# Fitting an antibody to a lipoprotein's IgE-like domain

The site posed a problem of mixed chemistry: aromatic and aliphatic side chains that needed covering lay beside polar groups that needed hydrogen-bond partners. The target was the type VI lipoprotein IgE-like C-terminal domain-containing protein from Methylococcales, and the binder was an antibody Fv. All structures and binding outcomes here were predicted, not measured.

Target sequence: MPTFRKIVRLALLSLFLAACSSEMTAPPALVFDVTANAQTNNGGLFYFIVRSSNDKQFVLESYQDVAGKAFSDPPDTNQIGIFSIVPGTKQECTVSPPAQGTIALYFLYTQPGSQWKKLLSTPLANKYNINLTATSQVEIREPKPWYLSWF

Starting antibody: VH: QVQLQQSGAELAKPGASVNLSCKASGYTFRRHIMHWVKQRPGQGLEWIGYIVPIDGLKSYNQQFKDKATLTADKSSSTAYMQLSRLTYEDSSVYYCARTFHHYYDFLLAMDVWGTGTTVTVSS VL: DVLMTQIPLSLPVSLGDQASISCRSSQNLLRSNGNNMLEWYLQKPGQSPKLLIYKVSDRFSGVPDRFSGSGSGTDFTLKISRVEAEDLGVYYCFQSRVLPLTFGSGTKLEIK

Numbering ran sequentially along each chain. Each candidate was built on, and compared with, the baseline, the best design so far.

## Heavy-chain R to V at position 30 and I to L at position 54

Heavy-chain R30 had hydrogen-bonded to the backbone of target F71 and formed a salt bridge with D73. Heavy-chain I54 had rested against target Y47, F71 and I82. Judged against the baseline, the predicted hold was far looser, and no reliable pose emerged. Valine cannot supply arginine's polar bonds and leucine branches differently from isoleucine, so either change could have been responsible.

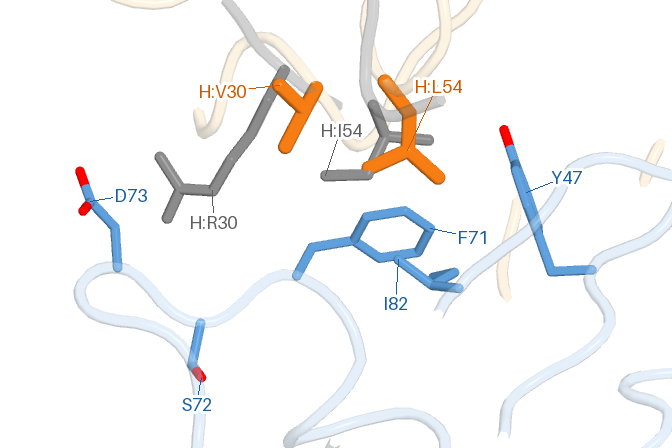
Heavy-chain changes at positions 30 and 54 near target Y47, F71, D73 and I82, with old side chains gray, new ones orange and target residues blue. These views use one predicted model apiece and draw its polar contacts as dashes; the discussion ignores those that don't recur across predictions.

## Heavy-chain I to A at position 54; light-chain R to Y at position 31

Heavy-chain I54 had filled the same hydrophobic patch, while light-chain R31 had grazed target N42, G43 and G44. Honestly, this candidate looked like a large step backward in predicted binding. Its placement was uncertain. Alanine probably left the patch underfilled, although the tyrosine may have contributed.

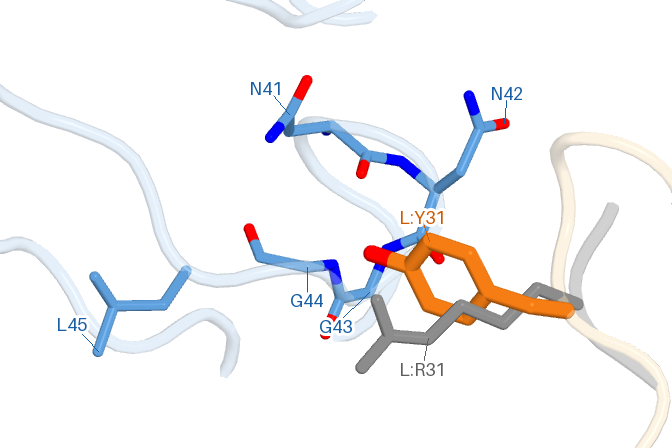
Light-chain R to Y at position 31, overlaid on the baseline pose near target N42, G43 and G44.

## Heavy-chain D to R at position 55, Y to E at 104 and F to S at 106; light-chain L to Y at 99

Heavy-chain D55 had hydrogen-bonded to target S84, including its backbone. Heavy-chain Y104 had contacted target Y63 and T110, and heavy-chain F106 had covered target L45 and Y47. Light-chain L99 had brushed target V86. The computed outcome was strongly negative for binding, with no dependable pose. Losing two rings and a hydrogen-bond acceptor together offered several possible causes.

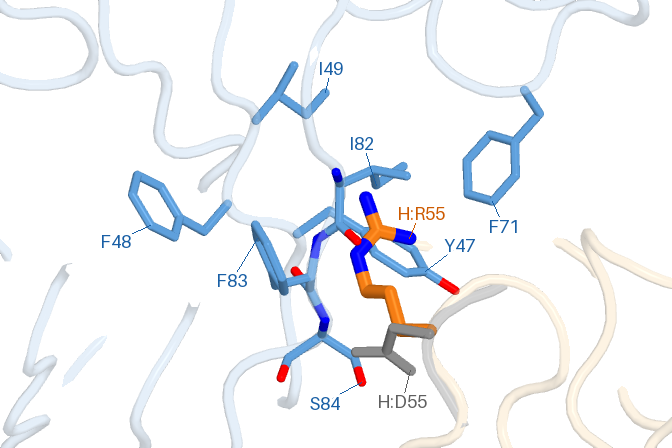
Heavy-chain D to R at position 55, overlaid on the baseline pose near target I82, F83 and S84.

## Light-chain N to D at position 33

Light-chain N33 had lain against target N42. Relative to the baseline, the change seemed to disfavor complex formation in the prediction. The aspartate met target Q111 instead, and heavy-chain Y104 lost its backbone hydrogen bond to target T110, suggesting a shift beyond the changed residue.

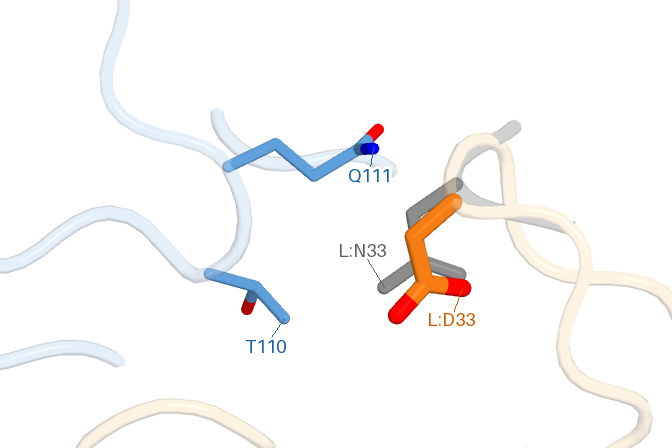
Light-chain N to D at position 33 near target T110 and Q111, with the old binder overlaid on the new pose.

## Heavy-chain P to I at position 53

This CDR-H2 proline had made no lasting target contact. With isoleucine, predicted binding came out stronger, and the candidate became the baseline. The new residue also stayed off the target, so contacts did not explain the gain. Removing proline's backbone constraint may have helped the loop position its neighbors.

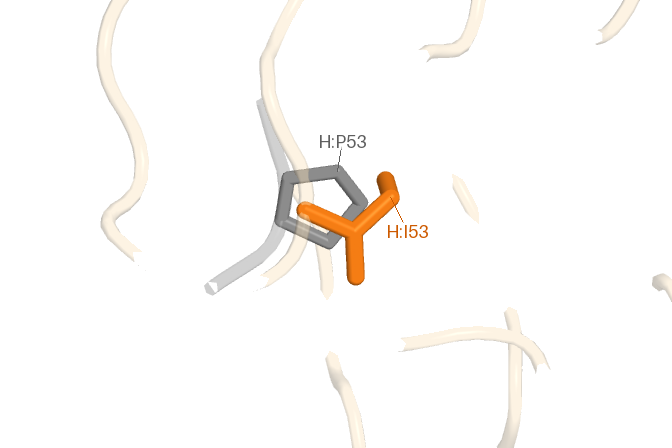
Heavy-chain P to I at position 53, with no target residue close enough to draw.

## Heavy-chain R to K at position 30, Y to D at 50 and D to L at 55; light-chain L to N at 99

Heavy-chain R30 and D55 had supplied polar bonds to target F71, D73 and S84. Heavy-chain Y50 had skimmed target L45 and V86, and light-chain L99 had skimmed V86. The modelled hold was much looser than the baseline's, without a trustworthy pose. Lysine kept the positive charge, but leucine could not accept hydrogen bonds from S84, one plausible cause among several.

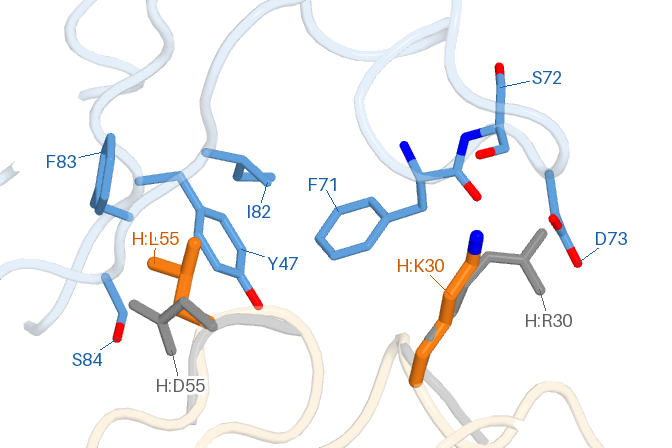
Heavy-chain changes at positions 30 and 55, overlaid on the baseline pose near target F71, D73 and S84.

## Light-chain N to D at position 33, with heavy-chain I53

In this baseline, light-chain N33 had only grazed target N42. The candidate looked like a wash in predicted binding and was not kept. The aspartate brushed target N42 and Q111, while heavy-chain Y103 gained a backbone hydrogen bond to target Y63. The effect of this change apparently depended on the surrounding design.

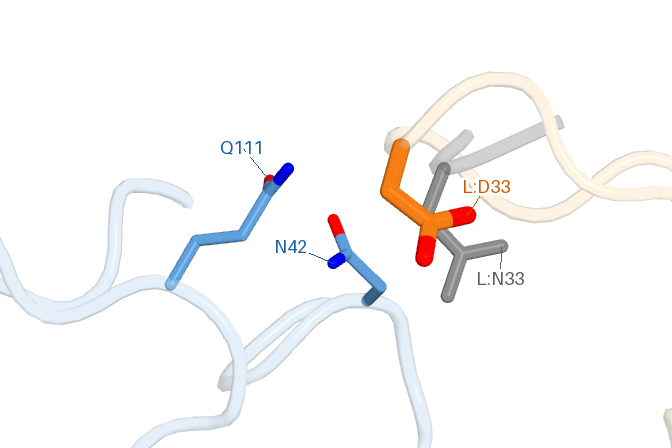
Light-chain N to D at position 33 near target N42 and Q111.

## Heavy-chain V to G at position 52; light-chain S to R at position 32

Heavy-chain V52 had leaned on target S84, and light-chain S32 had hydrogen-bonded to target N42. The computed outcome was sharply negative for binding, and the pose was unresolved. Glycine may have loosened CDR-H2, or arginine may have crowded N42.

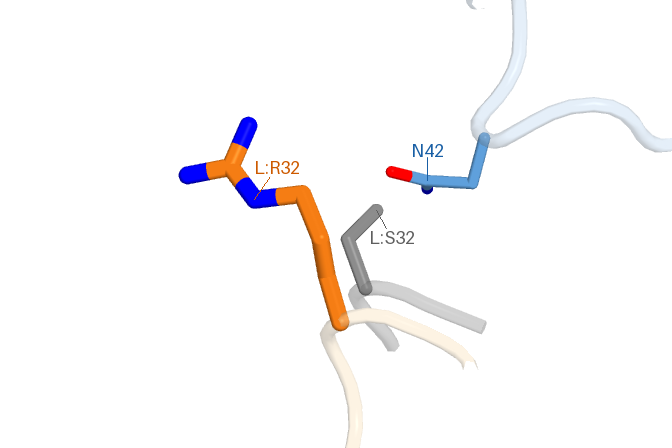
Light-chain S to R at position 32, overlaid on the baseline pose near target N42.

## Heavy-chain V to T at position 52, I to V at 54 and L to F at 57; light-chain L to F at 101

Heavy-chain V52 had contacted target S84, heavy-chain I54 the hydrophobic patch, and heavy-chain L57 target V86. Light-chain L101 had no steady contact. Together, the changes were predicted to disfavor complex formation. Threonine added a hydrogen bond to target S84, valine kept isoleucine's partners, and heavy-chain F57 reached target V86 and Q91. These contacts did not explain the decline, though the smaller valine may have fitted less snugly.

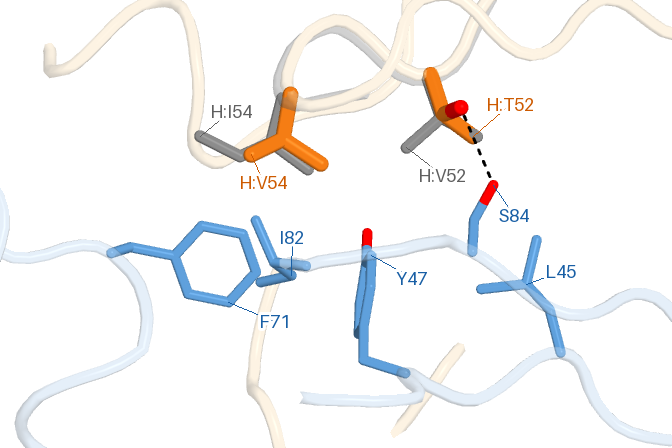
Heavy-chain changes at positions 52 and 54 near target Y47, F71, I82 and S84.

## Heavy-chain D to E at position 55 and Y to H at position 104

Heavy-chain D55 had bonded to target S84. Heavy-chain Y104 had pressed against target Y63 and T110, bonding to the latter through its backbone. Predicted binding came out far weaker, with no credible pose. Glutamate's extra methylene may have misplaced the carboxylate, and histidine offered a smaller ring.

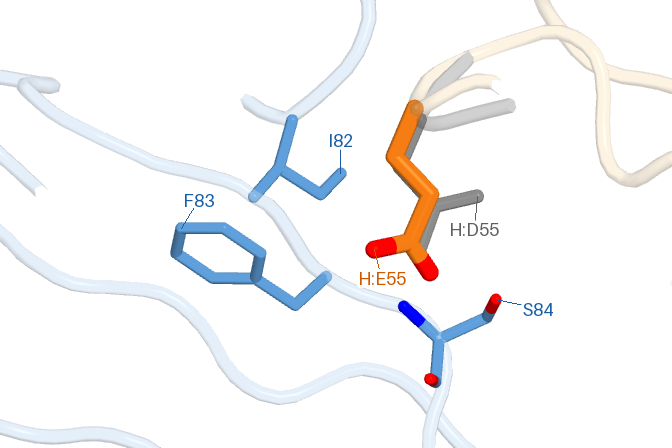
Heavy-chain D to E at position 55, overlaid on the baseline pose near target I82, F83 and S84.

## Heavy-chain D to E at position 55 and Y to S at position 103

Heavy-chain D55 had the same partners, while heavy-chain Y103 had covered target Y63 and A67 and hydrogen-bonded to Q64. The predicted hold was far looser, and the pose again uncertain. The glutamate grew more suspect, but both candidates carrying it had also lost a tyrosine.

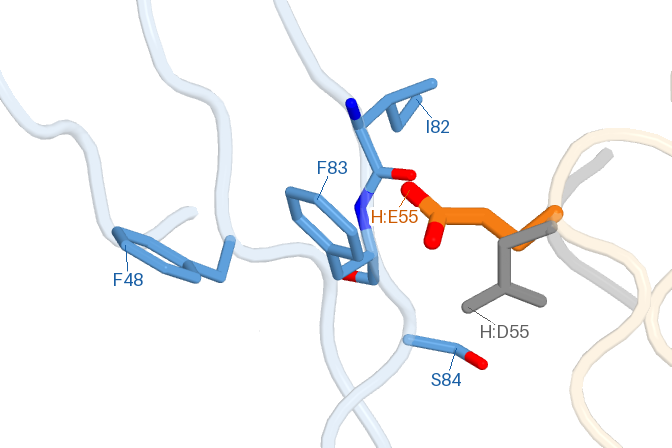
Heavy-chain D to E at position 55, overlaid on the baseline pose near target F48, I82, F83 and S84.

## Light-chain L to Q at position 30 and S to G at position 32

Light-chain L30 had no persistent contact, and light-chain S32 had hydrogen-bonded to target N42. This pair looked like an improvement in predicted binding and became the baseline. Glutamine stayed off the target, and glycine only brushed N42. The serine's bond was evidently dispensable, and CDR-L1 may have settled into a better shape.

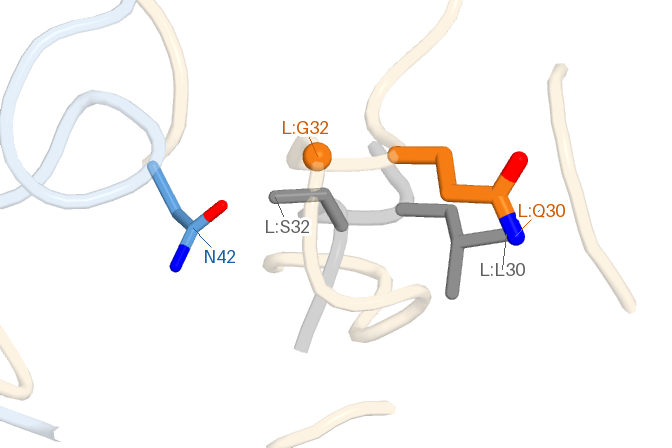
Light-chain changes at positions 30 and 32 near target N42.

## Heavy-chain V to T at position 52, I to V at 54 and G to D at 56; light-chain S to D at 96

Heavy-chain V52 had met target S84, and heavy-chain I54 target Y47, F71 and I82. The other two residues had no steady contacts. The computed outcome was negative for binding. Threonine again bonded to target S84, valine lost Y47, and neither aspartate engaged the target. The extra bond may not have repaid thinner hydrophobic packing.

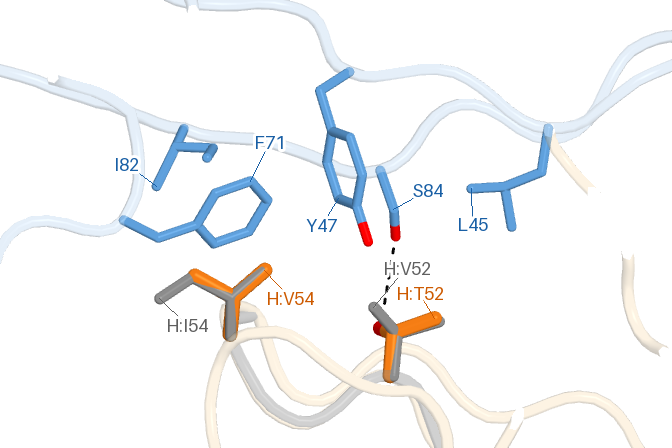
Heavy-chain changes at positions 52 and 54 near target Y47, F71, I82 and S84.

## Light-chain N to T at position 33

Light-chain N33 had rested on target N42, with a backbone hydrogen bond. The change seemed to leave predicted complex formation unaffected, and the baseline stood. Threonine made only a glancing contact with N42, but heavy-chain D105 gained target T110 and light-chain R31 gained target G43, perhaps compensating.

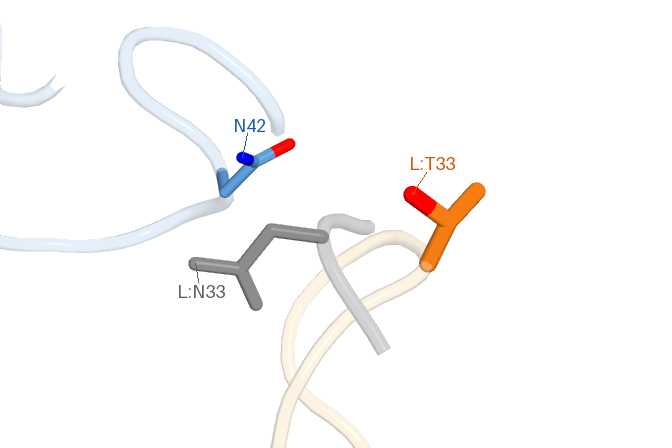
Light-chain N to T at position 33 near target N42.

## Heavy-chain Y to L at position 50, G to S at 56 and L to F at 57; light-chain N to D at 33

Heavy-chain Y50 had grazed target L45 and V86, heavy-chain G56 had no steady contact, and heavy-chain L57 had skimmed target S84, V86 and Q91. Light-chain N33 had bonded to target N42. Predicted binding came out far stronger, and all four changes were kept.

Heavy-chain F57 settled onto target S84 and V86, light-chain D33 lay against target N42, and the new leucine and serine stayed clear. Heavy-chain V52 moved from target S84 to Y47, and heavy-chain Y103 gained target F71. A smaller residue at position 50 may have made room for repacking, but no single change could be credited.

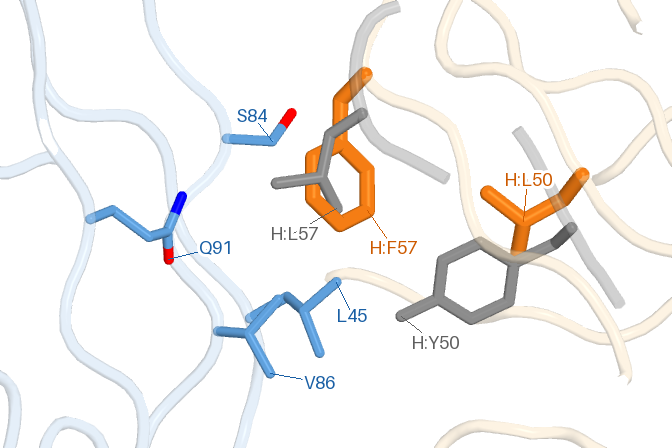
Heavy-chain changes at positions 50 and 57 near target L45, S84, V86 and Q91.

## What the predictions favored

That candidate was the best overall, with a confidently modelled interface and far stronger predicted binding than the start. It carried heavy-chain L50, I53, S56 and F57, and light-chain Q30, G32 and D33.

Final antibody: VH: QVQLQQSGAELAKPGASVNLSCKASGYTFRRHIMHWVKQRPGQGLEWIGLIVIIDSFKSYNQQFKDKATLTADKSSSTAYMQLSRLTYEDSSVYYCARTFHHYYDFLLAMDVWGTGTTVTVSS VL: DVLMTQIPLSLPVSLGDQASISCRSSQNLQRGDGNNMLEWYLQKPGQSPKLLIYKVSDRFSGVPDRFSGSGSGTDFTLKISRVEAEDLGVYYCFQSRVLPLTFGSGTKLEIK

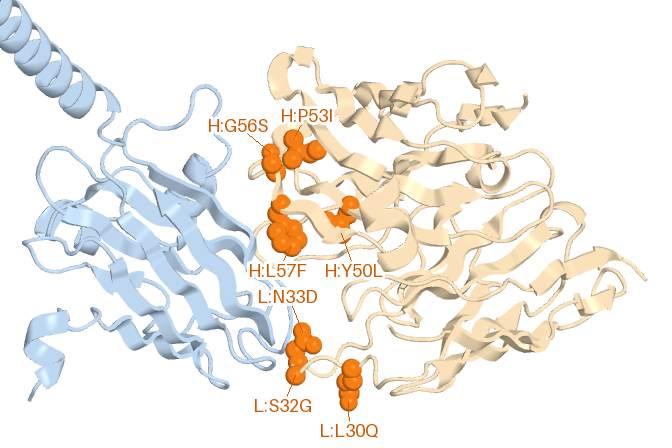
The final complex, with the target pale blue, the binder pale orange and changed side chains as orange spheres.

The predictions favored hydrophobic cover around target Y47 and F71, supplied by heavy-chain V52, I54 and Y103. Aromatic heavy-chain Y104, F106 and F57 extended it over target Y63, L45 and V86, respectively. The polar anchors were heavy-chain R30, a long donor reaching the target F71 backbone, and heavy-chain D55, a short acceptor at target S84. Beside target N42, glycine suited light-chain position 32, while position 33 tolerated several small polar residues, depending on context.

The predictions argued against replacing heavy-chain R30, I54 or D55, stripping the CDR-H3 aromatics, or putting arginine at light-chain position 32, although each was tried only alongside other changes. They also favored attention to loop residues off the interface, such as heavy-chain position 53, over simply adding hydrogen bonds.